# An antibody Fv against ribosomal protein bS6

A loop tyrosine, contacted by both antibody chains in the starting model, was the most distinctive residue of this site on small ribosomal subunit protein bS6 from Chloroflexota. Beside its loop lay strands bearing hydrophobic and charged side chains. All structures and outcomes described here were computed predictions, not laboratory measurements.

Target sequence: MNGANERQYELVYILRPQLDEAGINSFDARLCEAITAQGGHDIATELWGKRTLAYPINRQYEGYYILHRFQMPPTGTEEVERLLRYSEDVMRFLLMRRDE

Starting design: VH: QVQLVQSGAEVKKPGASVKVSCKASGYISTNLVIHWVRQAPGQGLEWVGWIDIYEDKQFYAQKFRGRVTMTRDTSISTAYMELSRLRSDDTAVYYCARINDDRDYSNFEYWGRGTLVTVSS VL: QAVLTQPPSVSGAPGQRVTISCTGSSSENGYFEDVHWYQQLPGTAPKLLIYGDNKRASGVPDRFSGSKSGTSASLAITGLQAEDEADYYCQSLDLFANLAVFGGGTQLTVL

Predicted complex (target, then binder):
Amino acid sequence: MNGANERQYELVYILRPQLDEAGINSFDARLCEAITAQGGHDIATELWGKRTLAYPINRQYEGYYILHRFQMPPTGTEEVERLLRYSEDVMRFLLMRRDE
Amino acid sequence: QVQLVQSGAEVKKPGASVKVSCKASGYISTNLVIHWVRQAPGQGLEWVGWIDIYEDKQFYAQKFRGRVTMTRDTSISTAYMELSRLRSDDTAVYYCARINDDRDYSNFEYWGRGTLVTVSS
Amino acid sequence: QAVLTQPPSVSGAPGQRVTISCTGSSSENGYFEDVHWYQQLPGTAPKLLIYGDNKRASGVPDRFSGSKSGTSASLAITGLQAEDEADYYCQSLDLFANLAVFGGGTQLTVL
């Protein structure tokens, strides 16, 4: 799937604050691998760091925020979201399509 | 059964401070996070921030940082919002509100009746 | 700063259907989550109608419904009644700015 059927995505996800650096990196590597397996590429990553939540989630007041920007066929969104939804480390996520 | 009871209306001069209270009742067994939302006359709703009464943790919208202070009294399940260096455009009804405990959603199910704060010279 | 945009007013006759839109900043910085809807009758506090895009709060009649597609959410009111005359607000969380954002509000007039 090259170019014609690909869309631009942004993914913000929030990891529970008890994860250490190794846990964060391990999950993020699995997520990026899942994106790639769905035809995703050109993954740009922004680490927003540990931030106070606008409201508590599951009695947590903080979380680790990660942003990915990437291109991927839209058929891959369900699998990427499924990975995030079923992970106990993921407090919240938002997958958005940003292209025209 | 959750009720949020707010203090009465206040009239203040510019430069003064105001302290509004919000007493929670009817909901006892979990964390108690109180949000503050204001509404200027004829205007929309504007979120100010929140306080967790039991953990004594606060988060303020950037617009209000430096002028708002939220405190609490755990013995009476009451949150307070103090706004300092008041200006005429701080005239508003100040609501306290509480999120439904459904942890997948950041919605405000419970609201106080509001406290009118009028700032006039 | 990201905003939620609502029409300033809508109107309808009794029995009709009206919709109220709520559109997030599409391209710039809006990372808006689920949309919630509130009704505010004159002189009263807001009341939750719809949460999580499309779920009715307890006690809300099924003639109120919500939906969301992309960056746009909609509140629909069918079988319009005089008592529905009120202001309606959408609200969401902007994950980037890390704050709750309300729409500007929509005044519904029942003709």

Antibody residues are marked HC (heavy chain) or LC (light chain), and unmarked residues belong to the target. Numbering is sequential along each chain and follows no antibody scheme. Each variant was made from and compared with the working design, the best one up to that point.

## 1. LC valine 35 to isoleucine

Mutating LC valine 35 to isoleucine left predicted binding about the same. Neither side chain made a lasting target contact from this CDR-L1 position, and valine was kept.

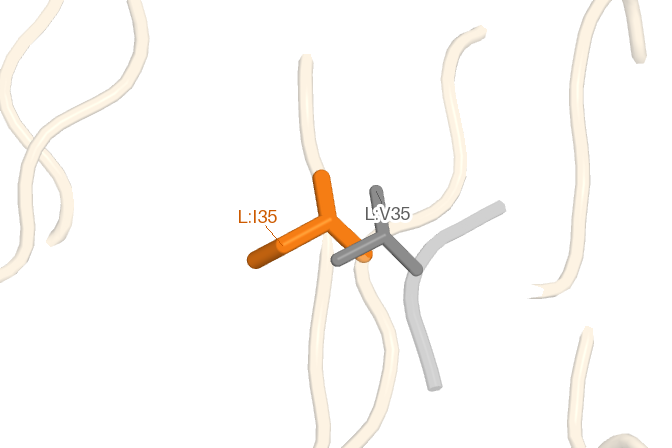
LC valine 35 to isoleucine, with the old side chain gray and the new one orange; target residues, otherwise blue, are too distant to appear. Throughout, dashed lines are the polar contacts of just the one model drawn; some don't hold up in repeat predictions, and the text doesn't count them.

## 2. HC asparagine 31 to glutamate

HC asparagine 31 to glutamate had a neutral predicted effect and was not adopted. The CDR-H1 asparagine rested against Arg59, whereas glutamate, despite its complementary charge, found no consistent partner.

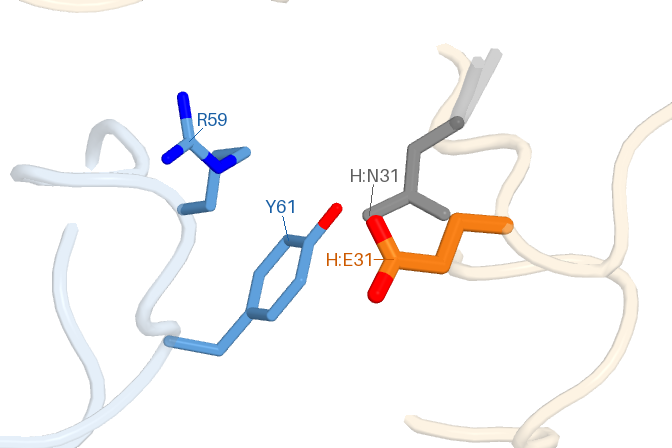
HC asparagine 31 to glutamate, with target Arg59 and Tyr61.

## 3. LC alanine 97 to arginine

With LC alanine 97 to arginine, the design was about as likely to bind, by the model. Both residues only grazed Arg51 from CDR-L3, so the longer side chain added no contact, and alanine stayed.

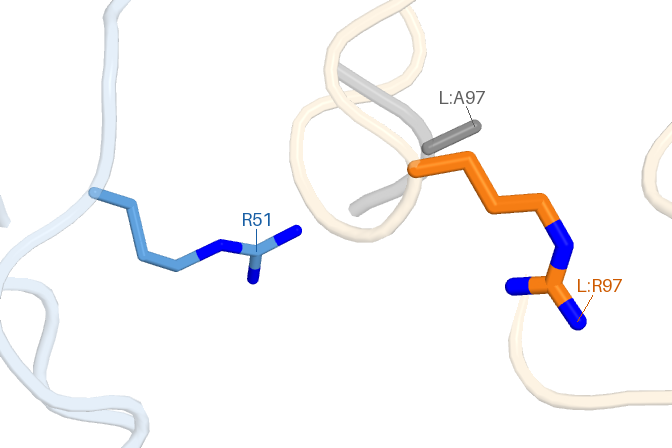
LC alanine 97 to arginine, with target Arg51.

## 4. LC glutamate 33 to glutamine and LC asparagine 98 to tryptophan

Combining LC glutamate 33 to glutamine with LC asparagine 98 to tryptophan had a negative predicted effect. The glutamate had formed a salt bridge with Arg92, and the asparagine had hydrogen-bonded to the backbone of Thr52 and Ala54. The variant could not be placed reliably on the target and was dropped. Lost charge or added bulk could each have been responsible.

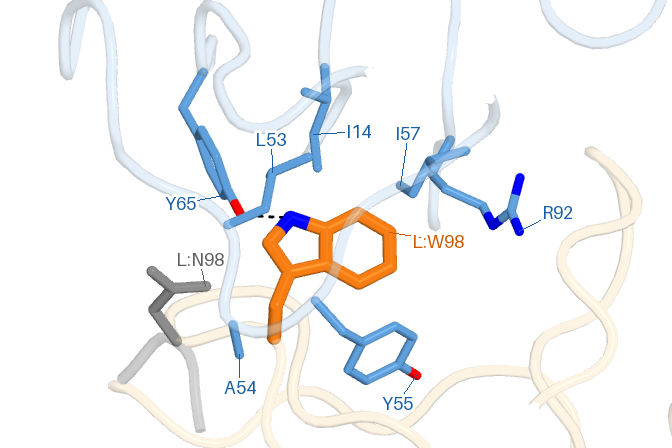
LC asparagine 98 to tryptophan, with target residues including Leu53, Ala54, Tyr55 and Tyr65.

## 5. LC leucine 99 to alanine

The variant with LC leucine 99 to alanine was expected to be a much stronger binder and became the working design. This CDR-L3 position only brushed Ala54 before and after. Elsewhere, however, framework residue HC Trp47 gained contact with Ala54, and HC Phe59 with Leu53. The smaller side chain may have let the target loop settle against the heavy chain.

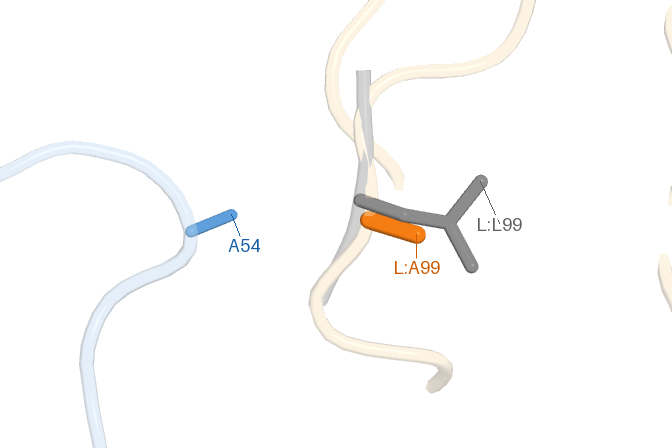
LC leucine 99 to alanine, with target Ala54.

## 6. HC aspartate 52 to alanine and LC phenylalanine 96 to serine

HC aspartate 52 to alanine and LC phenylalanine 96 to serine together made no appreciable predicted difference, and neither was retained. Alanine stayed against Tyr61 but lacked the aspartate's hydrogen bond to it. Serine preserved the phenylalanine's contact with Trp48 and its backbone hydrogen bond to Arg51. LC Leu93 reached Arg92, while HC Phe59 left Leu53.

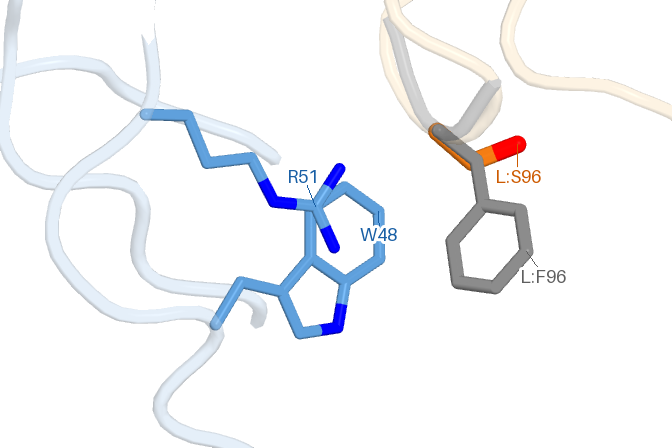
LC phenylalanine 96 to serine in the paired variant, with target Trp48 and Arg51.

## 7. LC phenylalanine 96 to serine

On its own, LC phenylalanine 96 to serine made binding less likely, by the model, so phenylalanine remained. The Trp48 and Arg51 contacts again persisted, but HC Trp47 lost Ala54. Serine probably covered Trp48 less well than an aromatic ring did. HC Ala52 apparently offset that cost in variant 6, although the contacts did not show how.

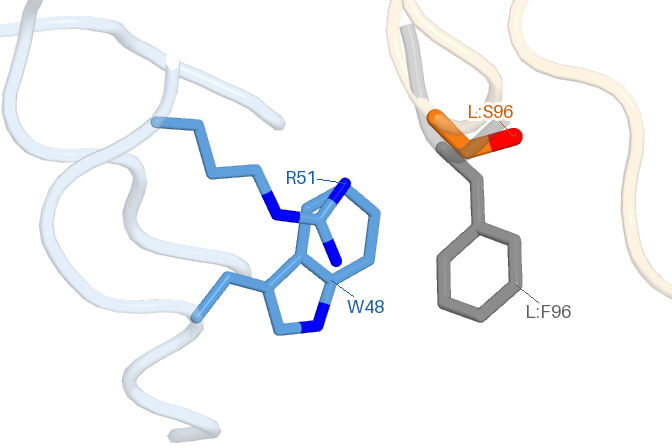
LC phenylalanine 96 to serine, with target Trp48 and Arg51.

## 8. HC tyrosine 105 to asparagine and LC leucine 93 to valine

For HC tyrosine 105 to asparagine with LC leucine 93 to valine, the predicted effect was positive, and both were carried forward. The CDR-H3 tyrosine had no stable target contact, while asparagine lightly touched Tyr55. Valine lay against Tyr55 as leucine had. LC Glu33 shifted its packing from Arg92 to Tyr55, and HC Trp47 lost Ala54. Smaller neighbours may have accommodated the Tyr55 ring better, but neither mutation was tested alone.

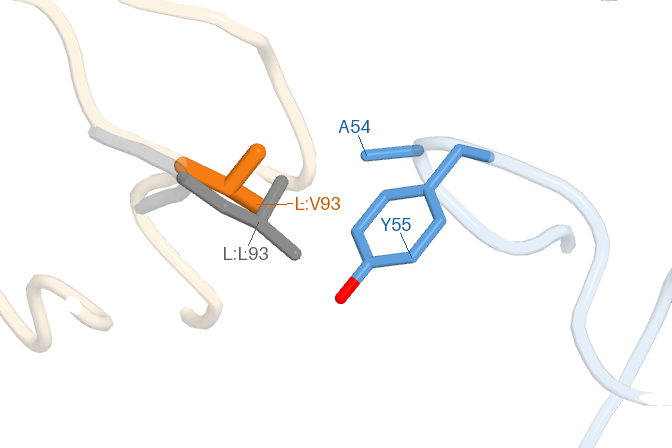
LC leucine 93 to valine, with target Ala54 and Tyr55.

## 9. LC phenylalanine 32 to tryptophan

LC phenylalanine 32 to tryptophan made the design more likely to bind, by the model, and joined the working design. Either ring made only glancing contact with Leu94, suggesting an indirect benefit. LC Asn29 gained a hydrogen bond to Glu10, and HC Trp47 and LC Val93 met Ala54, while LC Tyr31 lost a hydrogen bond to Arg69. The larger ring may have adjusted how CDR-L1 sat on the strands.

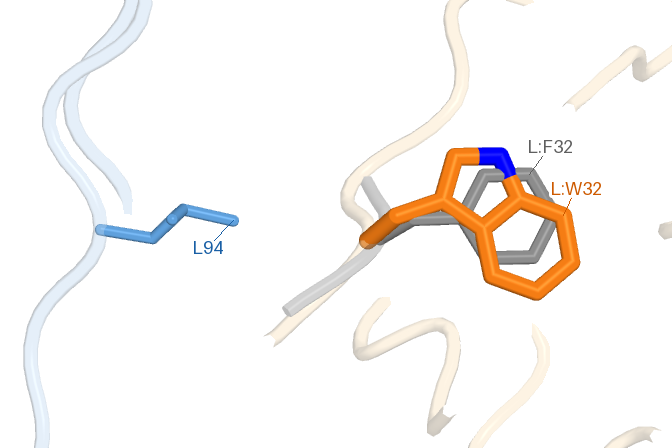
LC phenylalanine 32 to tryptophan, with target Leu94.

## 10. LC glutamate 33 to leucine and LC asparagine 98 to methionine

LC glutamate 33 to leucine plus LC asparagine 98 to methionine had a strongly negative predicted effect and was rejected. Leucine touched Tyr55 and Arg92 without the glutamate's respective hydrogen bond and salt bridge. Methionine lay against Arg51, Thr52 and Tyr65, replacing hydrogen bonds to Tyr65 and the Thr52 and Ala54 backbone. Heavy-chain contacts with Leu53 and Ala54 also receded. Nonpolar contact seemed a poor substitute for these polar bonds.

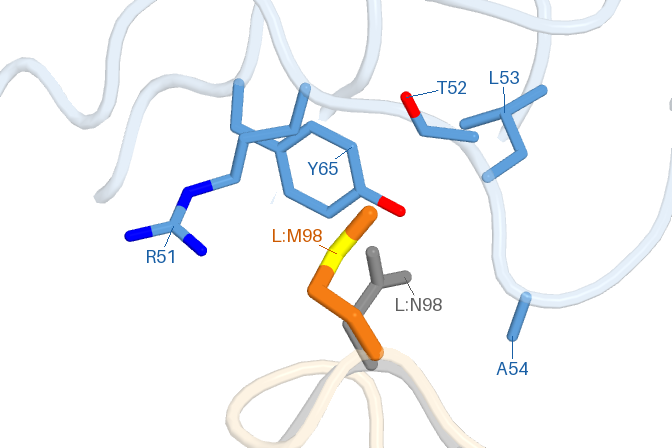
LC asparagine 98 to methionine, with target Arg51, Thr52, Ala54 and Tyr65.

## 11. HC glutamate 55 to threonine and LC asparagine 98 to aspartate

With HC glutamate 55 to threonine and LC asparagine 98 to aspartate, a much weaker binder was expected, and neither was kept. Threonine maintained contact with Tyr61 and added a hydrogen bond. Aspartate held Tyr65 and formed a salt bridge with Arg51, but lost the bonds to the target backbone, plausibly because it lacks the amide's hydrogen-bond donor. Heavy-chain contacts along Leu53 to Tyr55 were lost too. The pairing left each mutation's share unresolved.

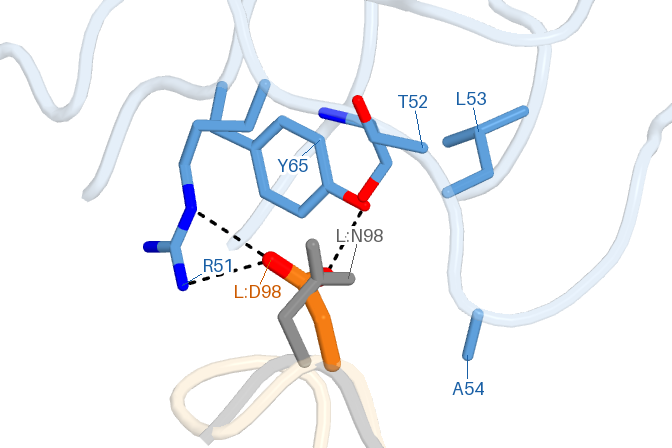
LC asparagine 98 to aspartate, with target Arg51, Thr52, Ala54 and Tyr65.

## 12. LC tyrosine 31 to asparagine

LC tyrosine 31 to asparagine made binding far less likely, by the model, and was discarded. The tyrosine had hydrogen-bonded to Glu10 and spread across Val12, Trp48, Leu67 and Met96, whereas asparagine merely skimmed Leu94 and Met96. LC Asn29 lost Glu10, and both it and LC Gly30 lost Arg98. LC Phe96 reached Val12 and Leu67, but apparently could not replace a ring that covered the hydrophobic patch and also offered a hydroxyl.

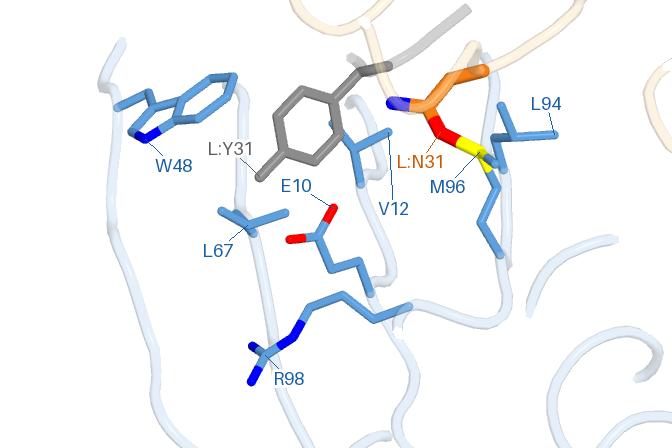
LC tyrosine 31 to asparagine, with target Glu10, Val12, Trp48, Leu67 and Met96.

## 13. LC glutamate 33 to leucine

The predicted effect of LC glutamate 33 to leucine alone was strongly negative, so glutamate stayed. Leucine rested on Arg92 but lost the salt bridge and both the hydrogen bond and packing with Tyr55. Heavy-chain contacts with Leu53 and Ala54 again fell away. This mutation could by itself account for a drop like that of variant 10, probably because a carboxylate suited both polar partners.

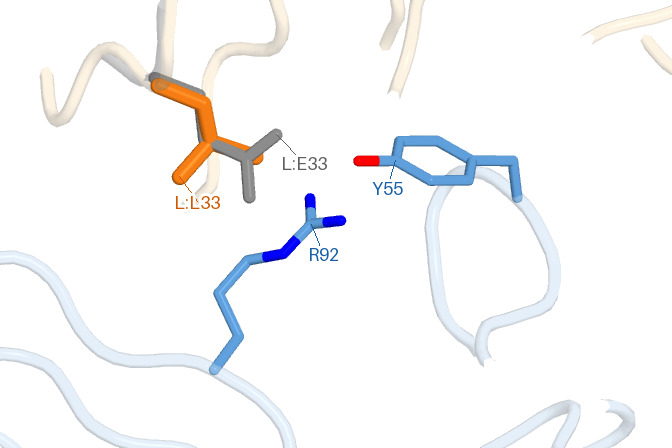
LC glutamate 33 to leucine, with target Tyr55 and Arg92.

## 14. LC asparagine 98 to valine

LC asparagine 98 to valine was expected to give a much weaker binder and was set aside. Valine touched Leu53 and Ala54 but could not reproduce the hydrogen bonds to Tyr65 and the loop backbone. HC Trp47, HC Trp50 and HC Phe59 each lost a loop contact. Consistent with the paired variants at this position, the amide appeared to hold the loop where the heavy chain could engage it.

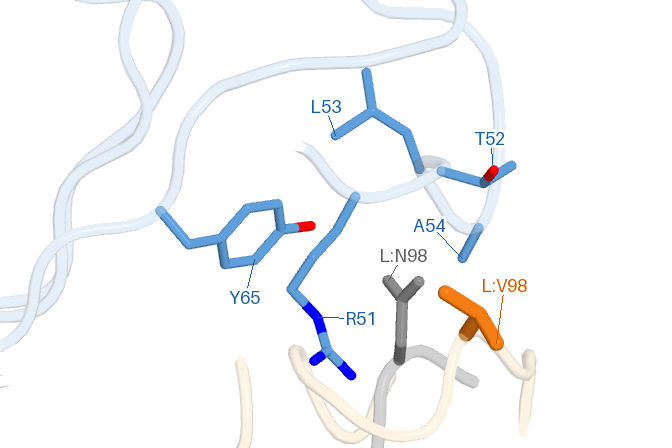
LC asparagine 98 to valine, with target Thr52, Leu53, Ala54 and Tyr65.

## 15. HC lysine 57 to histidine and HC isoleucine 99 to phenylalanine

After HC lysine 57 to histidine and HC isoleucine 99 to phenylalanine, the design was far less likely to bind, by the model, and both were dropped. The positions still contacted Tyr61 and Tyr55, respectively. HC Trp50 gained Tyr55 but lost its bond to the Leu53 backbone, HC His35 lost Tyr55, and HC Trp47 lost Ala54. Crowding near Tyr55 was one possible cause, although the histidine could have contributed.

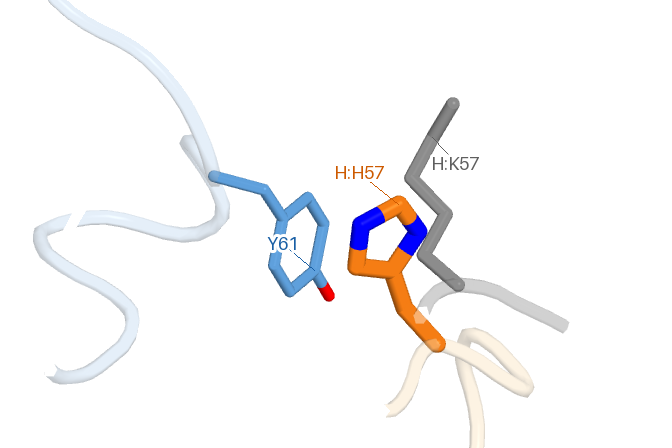
HC lysine 57 to histidine, with target Tyr61.

## 16. HC glutamate 55 to leucine and LC leucine 95 to isoleucine

Pairing HC glutamate 55 to leucine with LC leucine 95 to isoleucine had a large negative predicted effect, and the working design stood. The glutamate had contacted Tyr61, while LC Leu95 had touched Leu94 and bonded to Arg51 through its backbone. No dependable binding geometry emerged for the variant, so contacts could not explain the drop.

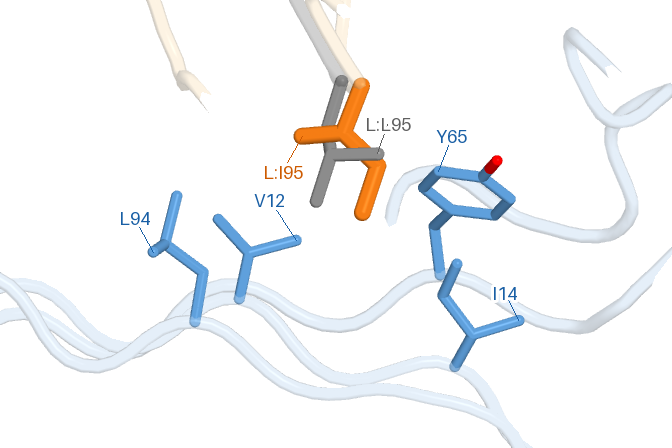
LC leucine 95 to isoleucine, with target Val12, Ile14, Tyr65 and Leu94.

## 17. HC asparagine 31 to aspartate

HC asparagine 31 to aspartate was expected to yield a weaker binder and was not adopted. Aspartate kept the contact with Arg59 and added a salt bridge, but HC Trp47 and LC Val93 both lost Ala54. The new charge pair may have been worth less than the packing given up.

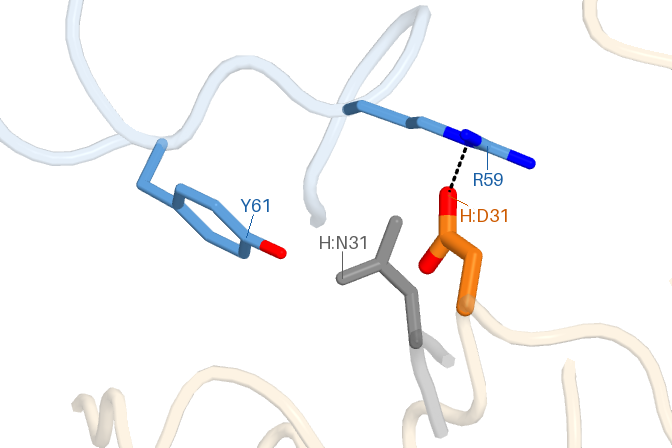
HC asparagine 31 to aspartate, with target Arg59 and Tyr61.

## The resulting design and what the target favored

The best design overall was variant 9, which was expected to be a much stronger binder than the start and had a confidently modelled interface. It carried LC leucine 99 to alanine, HC tyrosine 105 to asparagine, LC leucine 93 to valine and LC phenylalanine 32 to tryptophan.

Final design: VH: QVQLVQSGAEVKKPGASVKVSCKASGYISTNLVIHWVRQAPGQGLEWVGWIDIYEDKQFYAQKFRGRVTMTRDTSISTAYMELSRLRSDDTAVYYCARINDDRDNSNFEYWGRGTLVTVSS VL: QAVLTQPPSVSGAPGQRVTISCTGSSSENGYWEDVHWYQQLPGTAPKLLIYGDNKRASGVPDRFSGSKSGTSASLAITGLQAEDEADYYCQSVDLFANAAVFGGGTQLTVL

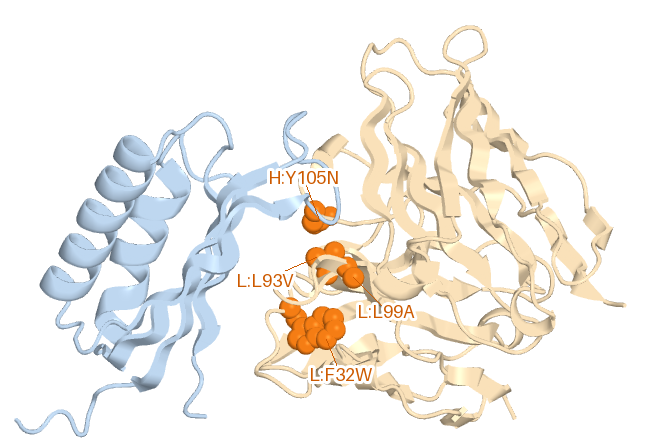
The final complex, with the target pale blue, the antibody pale orange and side chains that differ from the start as orange spheres.

The predictions favored three light-chain anchors. These were a tyrosine at LC 31 to cover the hydrophobic strands and bond to Glu10, a glutamate at LC 33 to engage Tyr55 and Arg92, and an asparagine at LC 98 to bond to the loop backbone and Tyr65. Aromatic residues supported them, with LC Phe96 against Trp48 and HC Trp47, HC Trp50 and HC Phe59 along the loop around Ala54.

Around the anchors, the predictions favored a small side chain at LC 99, tryptophan at LC 32 and, as a pair, LC Val93 and HC Asn105. They disfavored shrinking LC Tyr31, replacing the polar anchors with hydrophobic residues and, less certainly, adding bulk beside Tyr55. New salt bridges to Arg51 or Arg59 brought no predicted gain in variants that also lost contacts around Ala54.